# Mutating a nanobody against a GSK3-beta interaction protein-like protein

The surface this nanobody covers combines helix, strand and loop, with exposed hydrophobic side chains lying between an acidic stretch and an arginine. It belongs to a GSK3-beta interaction protein-like protein from the mite group Parasitengona, and the sequence may represent just one domain.

Target: MVQQWFNEGAAVIADIKAHVNRMEISEKLKTNKEGVYFNLETKEAEKYCIEMSVAGFRICANSFDTIAECSNYFETIYSLLDSISTLYRQSFGNALIDKLNQIE

Starting nanobody: QVQLQESGGGLVQAGGSLRLSCAASERTDSFEAMGWFRQGPGKEREFAAAIRLPAGITYYADSVKGRFTISRDNDKNTVYLQMNSLKPDDTAVYYCAAAPLGSPGRVSDIEYYAYWGQGTQVTVSS

Predicted structure:
């Protein structure tokens, strides 16, 4: 269902948005029954177009709203971001440390 | 100390092909990325292609997309630049560059790279 993909895409964005500069569902590459596309800008200011489908997540271009040569699939958005963004890895680590300092 | 050695440059006619190699003195999994930059006569050094080595994600300048392909051979600690459909404007010294694992930054930025080779000349005749 197209609405289901849109809803799942919004949940992915909410989960990781603190650790990137920008993550939005592409309006030019429309959500369809096969999946959804994101425009991602990392904290490094690198831009990507990312596909989410039943096969997982893959990078389709290093620019917004573009499908070029797609990468292999990643199982999660987290493993994809780990592979391309040092500042994502650092941001996640800092957030984990902050959360642990709030416990007790 | 990291050393990068380029090879494979030379003289080629327009429309021809060359493959450049960059051998690293350390394992390629010690790097976040490796890339190729080029400097043509009277021009600034500019980005051509790069690969992020953990997952093999590739990046190309618009001027070379569809004609150049970057690849790696981890067993030989080497990255390659396959250059097809060469044009006179591709004439340049081609430099291999590498960024240490964990370096933050964009692969197209020259300042991202800590290690540089000495360069190999590519000349494309009309």
């Amino acid at each position: 269902m197209v609405q289901q993909w849109f809803n799942e895409g919004a949940a992915v964005i909410a989960d990781i948005k603190a650790h990137v500069n920008r993550m939005e569902i592409s309006e030019k590459l429309k959500t369809n029954k096969e999946g959804v596309y994101f425009n991602l800008e990392t904290k490094e200011a690198e831009k990507y177009c990312i596909e989410m489908s039943v096969a997982g997540f893959r990078i389709c271009a290093n620019s917004f709203d573009t499908i070029a040569e797609c990468s292999n699939y990643f199982e999660t958005i987290y493993s994809l971001l780990d592979s391309i963004s040092t500042l994502y890895r650092q941001s996640f680590g800092n957030a984990l440390i902050d959360k642990l300092n709030q416990i007790e | 100390q990291v050393q990068l050695q380029e090879s494979g440059g030379g003289l080629v006619q327009a429309g021809g092909s060359l493959r450049l190699s960059c051998a690293a003195s350390e394992r390629t999994d010690s790097f976040e990325a490796m890339g190729w930059f080029r400097q043509g006569p009277g021009k600034e050094r500019e980005f051509a292609a790069a690969i992020r080595l953990p997952a093999g994600i590739t990046y190309y300048a618009d001027s070379v997309k569809g004609r150049f392909t970057i690849s790696r051979d981890n067993d030989k600690n080497t990255v390659y630049l396959q250059m097809n459909s060469l044009k006179p404007d591709d004439t340049a010294v081609y430099y291999c560059a590498a960024a240490p694992l964990g370096s933050p930054g964009r692969v197209s930025d020259i300042e991202y790279y800590a290690y540089w080779g000495q360069g190999t000349q590519v000349t494309v005749s009309s």

All structures and binding changes here are computed by a model, not measured. Residues are numbered sequentially along each chain, without an antibody numbering scheme. Every trial mutates the best binder so far, the incumbent, and is compared with it.

Trial 1. D29S in CDR1 arrives together with I110A and Y112F in CDR3. None of the old residues has a steady contact with the target. The predicted call: binding is up. The new residues make no steady contact either, so the contacts do not explain the gain, and no one mutation can take credit. All three enter the incumbent.

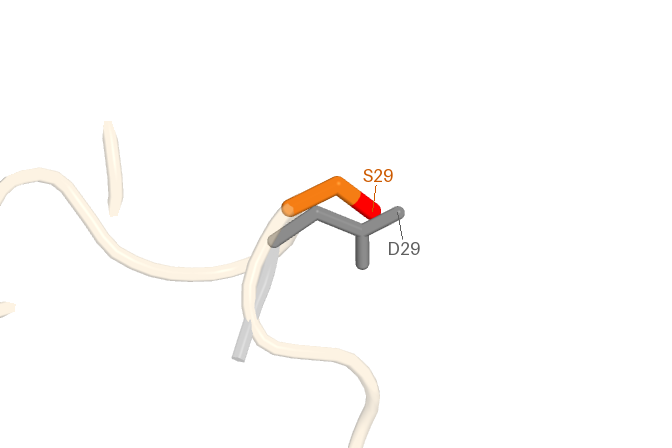
D29S, with no target residue near enough to draw; close-ups show the old side chain in gray, the new in orange and target residues in blue. Dashes in these pictures mark polar contacts in a single prediction; the discussion ignores those that don't recur across predictions.

Trial 2. A55M lengthens a CDR2 alanine that rests against target F74. Predicted recognition of the target is poorer than in the incumbent. The methionine touches target F74 and S83, and binder I57 also reaches F74. More contact need not mean a better fit: the long, flexible chain may be awkward to accommodate here. Alanine stays.

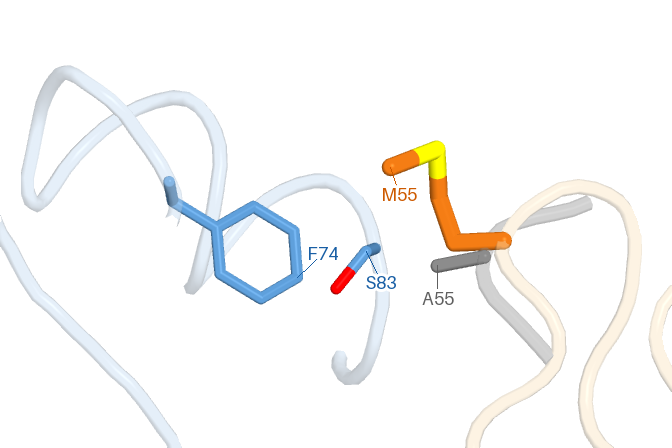
A55M beside target F74 and S83.

Trial 3. Y59P replaces a CDR2 tyrosine that hydrogen-bonds to target Y48 and leans on both Y48 and N62. Predicted binding worsens sharply, and the model finds no reliable way to seat the binder. Proline probably cannot span the gap that tyrosine fills, and its ring may distort the backbone.

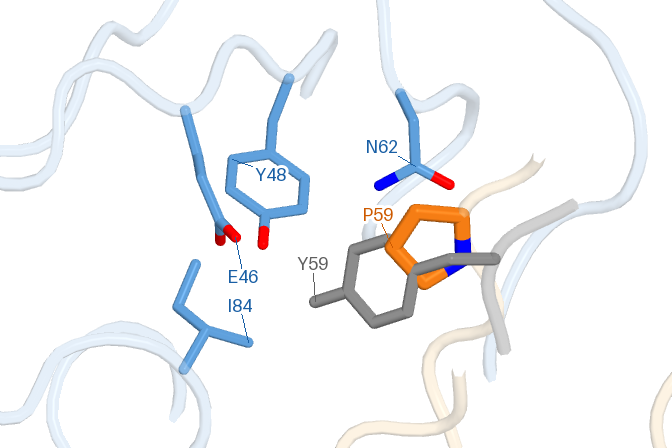
Y59P with target E46, Y48, N62 and I84.

Trial 4. R52Q, in CDR2, changes an arginine that forms a salt bridge with target E46 and lies against I84. So, this variant versus the incumbent: it is expected to bind far more weakly. No dependable complex emerges. Glutamine is shorter and neutral, which suggests that arginine's reach and charge matter here.

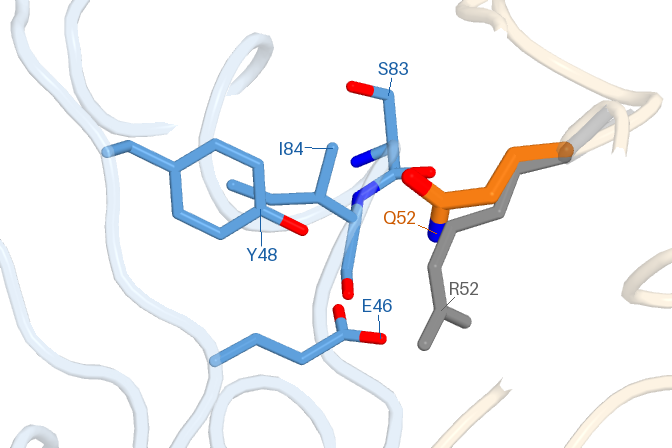
R52Q with target E46, Y48, S83 and I84.

Trial 5. Y59R puts arginine in place of the tyrosine contacting target Y48 and N62. Versus the incumbent, the variant is predicted to be the stronger binder. The arginine lies along target E46 and N62 and hydrogen-bonds to the backbone of K47 and N62, while binder I57 gains contact with target F74 and I84. A long hydrogen-bond donor seems to suit these backbone oxygens, and a positive charge the acidic surroundings. Y59R is carried forward.

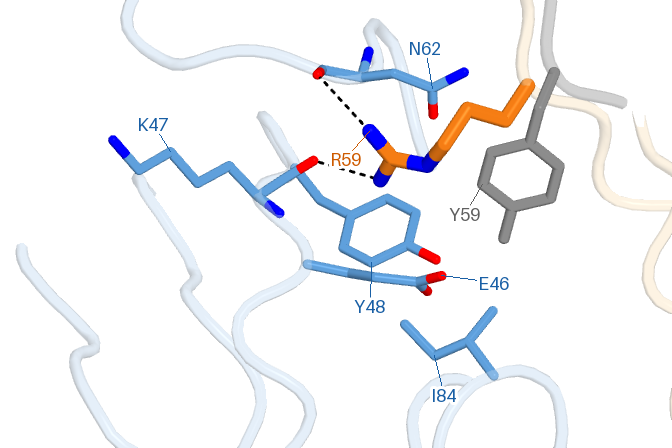
Y59R with target E46, K47, Y48, N62 and I84.

Trial 6. G102E adds an acid in CDR3, where glycine only grazes target T86, R89 and Q90. The computed call: binding is about flat. The glutamate forms a salt bridge with target R89, but the cost of shedding water or losing glycine's flexibility may cancel the benefit. The incumbent keeps its glycine.

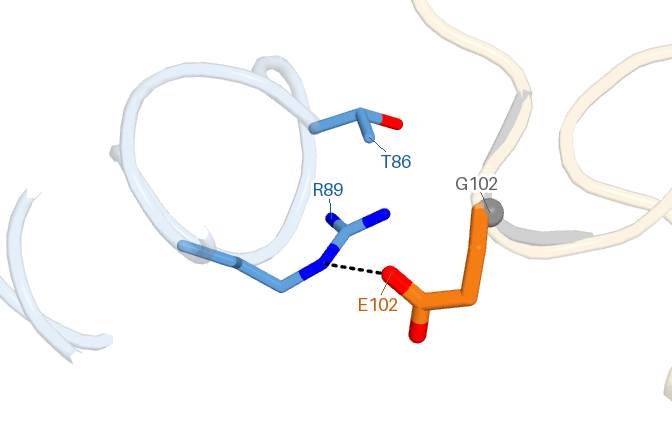
G102E beside target T86 and R89.

Trial 7. V107L alters a CDR3 valine whose backbone hydrogen-bonds to target E46. Modelled recognition is much poorer than in the incumbent. The hydrogen bond survives, so the contacts leave the drop unexplained. Valine's compact, branched shape may support the loop in a way leucine cannot.

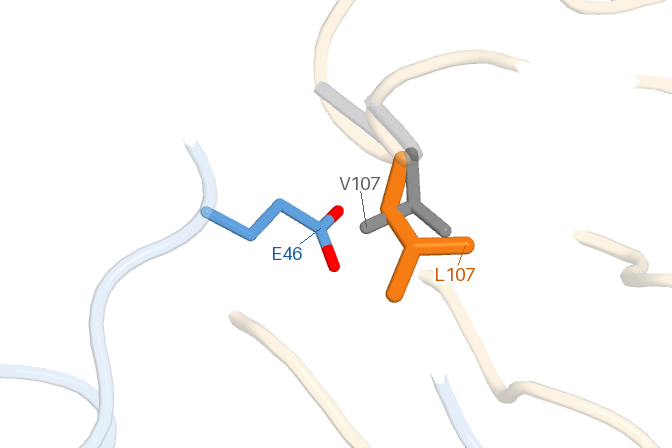
V107L beside target E46.

Trial 8. R59M replaces the arginine that touches target E46 and bonds to the backbone of K47 and N62. Predicted binding worsens. Methionine retains only contact with N62, and binder T58 loses its backbone hydrogen bond to that residue. Length alone appears insufficient without a polar tip, so arginine remains.

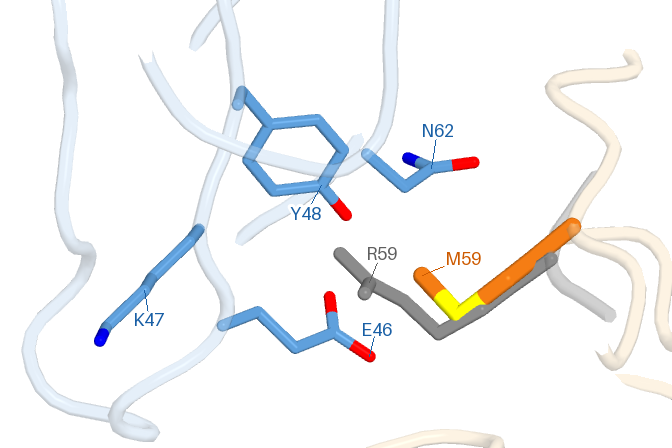
R59M with target E46, K47, Y48 and N62.

Trial 9. E32Y, I57V and S103L change all three CDRs. Binder E32 hydrogen-bonds to target T86 and pairs with R89, I57 nestles against target I59, F74 and I84, and the S103 backbone bonds to T86. The variant is expected to bind far more weakly than the incumbent, and its placement is uncertain. Losing a charge pair or trimming a hydrophobic contact could each hurt, but the three effects cannot be separated.

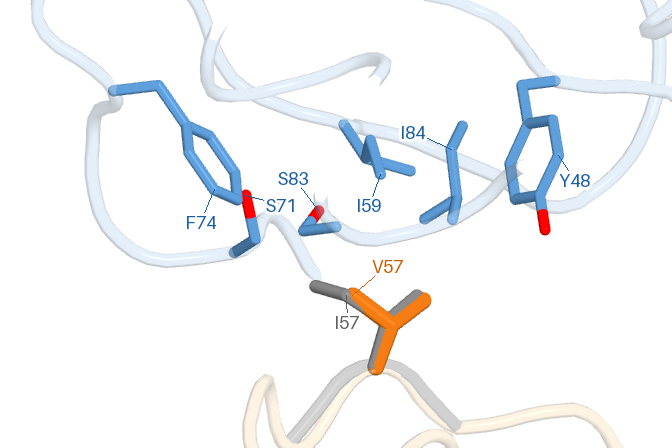
I57V with target Y48, I59, S71, F74, S83 and I84.

Trial 10. G105M gives a side chain to a CDR3 glycine that brushes target E44 and E46. Versus the incumbent, the variant is predicted to be the weaker binder. Methionine makes only the same faint contacts. It probably restricts the loop while gaining nothing from these acidic neighbours.

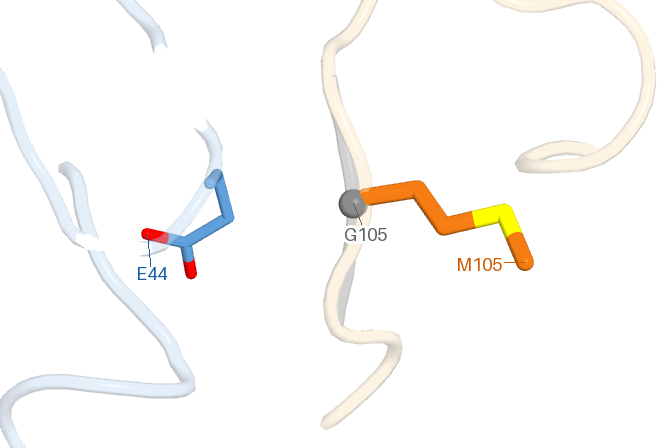
G105M beside target E44.

Trial 11. R59E reverses the charge of the arginine lying along target E46 and bonding to the K47 and N62 backbone. The predicted call: binding is down steeply, with no trustworthy arrangement of the two proteins. Glutamate cannot donate those hydrogen bonds and would likely be repelled by E46, consistent with its faring worse than neutral methionine.

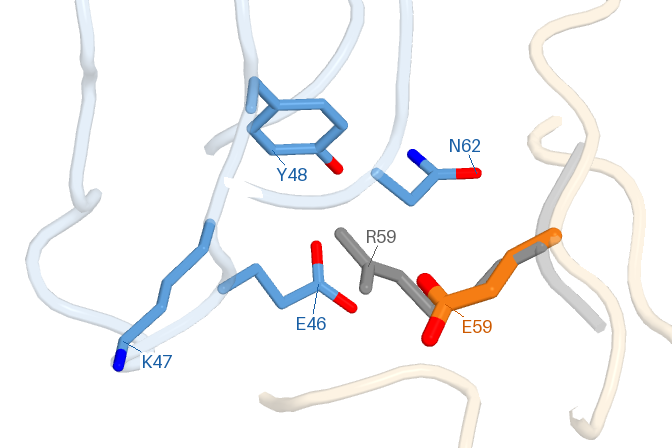
R59E with target E46, K47, Y48 and N62.

Trial 12. V107N makes a polar residue of the valine whose backbone bonds to target E46. Predicted recognition is poorer than in the incumbent. Again the bond persists, and the contacts offer no explanation. Asparagine and leucine both lack valine's branch next to the backbone, which may be what this position needs.

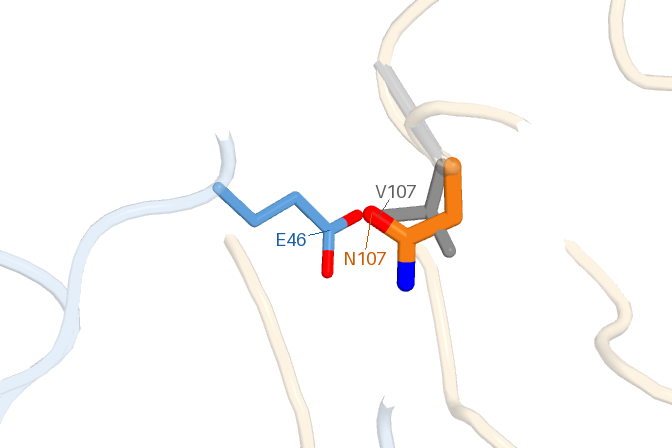
V107N beside target E46.

Trial 13. G102L places a hydrophobic group where glycine skims target T86, R89 and Q90. Modelled binding worsens. Leucine makes only glancing contact with T86 and R89. Plausibly any side chain carries a cost here, which glutamate repays with a salt bridge and leucine does not.

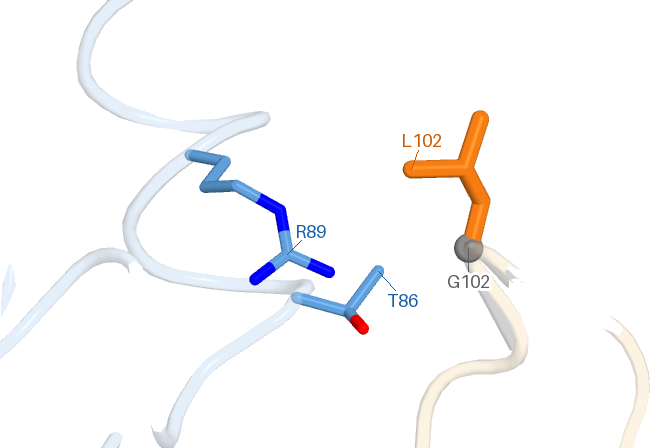
G102L beside target T86 and R89.

Trial 14. R52S is combined with S103P and R106N in CDR3. In the incumbent, R52 pairs with target E46, touches I84 and bonds to its backbone; the S103 backbone bonds to target T86; and R106 lies across target E44, A45 and E46. The variant is expected to bind far more weakly, and no convincing binding mode appears. Removing two arginines from an acidic patch is a likely cause, though proline may also disturb the loop.

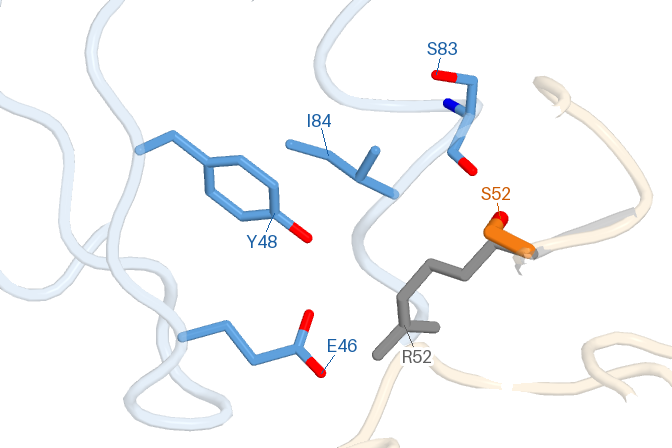
R52S with target E46, Y48, S83 and I84.

Trial 15. I57L, R106Q and V107L come together. Binder I57 contacts target I59, F74 and I84, R106 covers target E44 to E46, and the V107 backbone bonds to E46. Versus the incumbent, the variant is predicted to be much the weaker binder, with no reliable docking position. V107L alone causes a large drop, so little can be concluded about the other two.

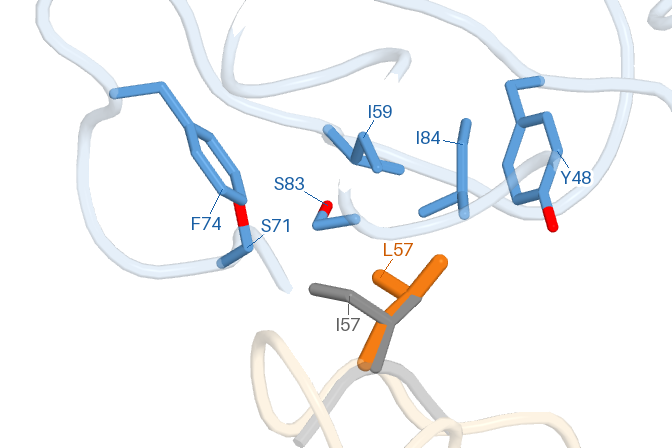
I57L with target Y48, I59, S71, F74, S83 and I84.

Trial 16. G105D introduces an acid at the glycine lightly touching target E44 and E46. The computed call: binding is far down. Contacts remain marginal. The aspartate probably adds repulsion from both glutamates to the cost of replacing glycine, which would explain a larger loss than with methionine.

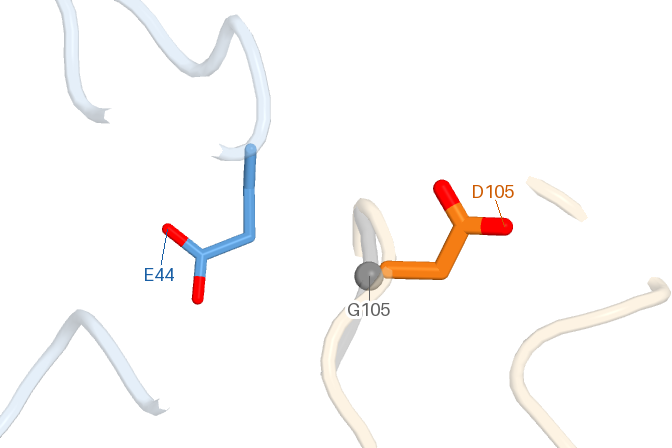
G105D beside target E44.

Trial 17. P54S replaces a CDR2 proline that scarcely reaches target S83. Predicted recognition is improved over the incumbent. The serine now sits against S83, perhaps because a freer backbone lets a small residue settle closer. P54S joins the incumbent.

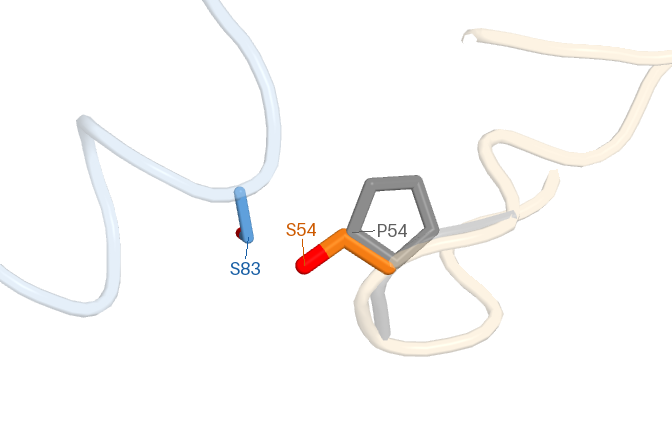
P54S beside target S83.

Trial 18. E32K reverses the CDR1 charge that pairs with target R89, at a residue that also hydrogen-bonds to T86. Predicted binding worsens greatly. The binder adopts a different pose, with the lysine against target I84 and both polar interactions gone. Repulsion from R89 is the likely cause.

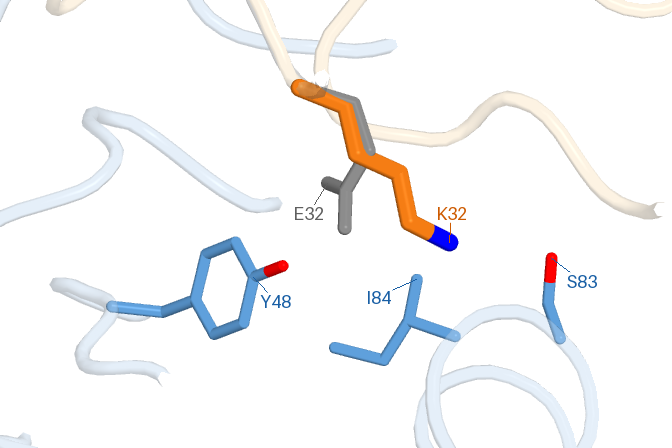
E32K with target Y48, S83 and I84.

Trial 19. R52Y, S54I and G102E are combined. Binder R52 engages target E46 and I84, S54 rests on target S83, and G102 grazes the helix around target R89. The variant is expected to bind far more weakly than the incumbent. Tyrosine keeps the I84 interactions but trades the E46 salt bridge for a hydrogen bond, and isoleucine makes no steady contact. Binder E102 pairs with target R89 and binder R59 bonds to target Y48, yet binder E32 and P104 lose their hold on T86. Since G102E alone is about neutral, suspicion falls on the two CDR2 mutations, separately or together.

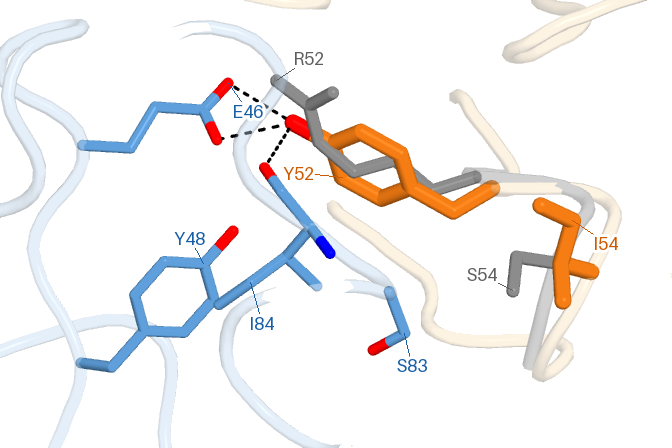
R52Y and S54I with target E46, Y48, S83 and I84.

The best design is the incumbent from trial 17, carrying D29S, P54S, Y59R, I110A and Y112F. It is predicted to bind far better than the starting nanobody, with a confidently modelled interface.

Final nanobody: QVQLQESGGGLVQAGGSLRLSCAASERTSSFEAMGWFRQGPGKEREFAAAIRLSAGITRYADSVKGRFTISRDNDKNTVYLQMNSLKPDDTAVYYCAAAPLGSPGRVSDAEFYAYWGQGTQVTVSS

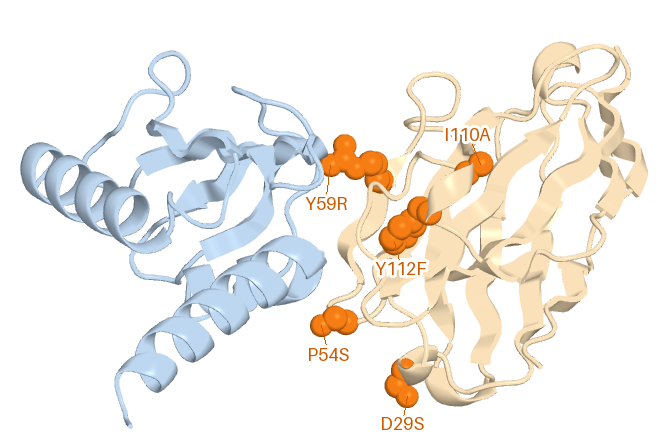
The whole final complex, with the target in pale blue, the binder in pale orange and side chains that differ from the start as orange spheres.

For this target, the predictions favor charge complementarity arranged around a hydrophobic patch. Binder R52, R59 and R106 surround target E46, with R52 supplying the salt bridge and R59 donating hydrogen bonds to the target backbone. Binder E32 meets target R89 and T86. Between these sites, binder I57 covers target I59, F74 and I84, while small residues at binder positions 54 and 55 fit against target S83 and F74. In CDR3, the S103 and V107 backbones bond to target T86 and E46, and P104 rests on T86 and L87. The roles of I57, S103, P104 and R106 are inferred from contacts, as none is mutated alone.

The predictions also favor keeping valine at binder position 107 and glycine at 105, while 102 accepts glycine or glutamate. They argue against acids at 59 or 105, proline at 59, lysine at 32, removing the charge at 52, and hydrophobic bulk at 55, 102 or 105, even where the larger side chain adds a contact.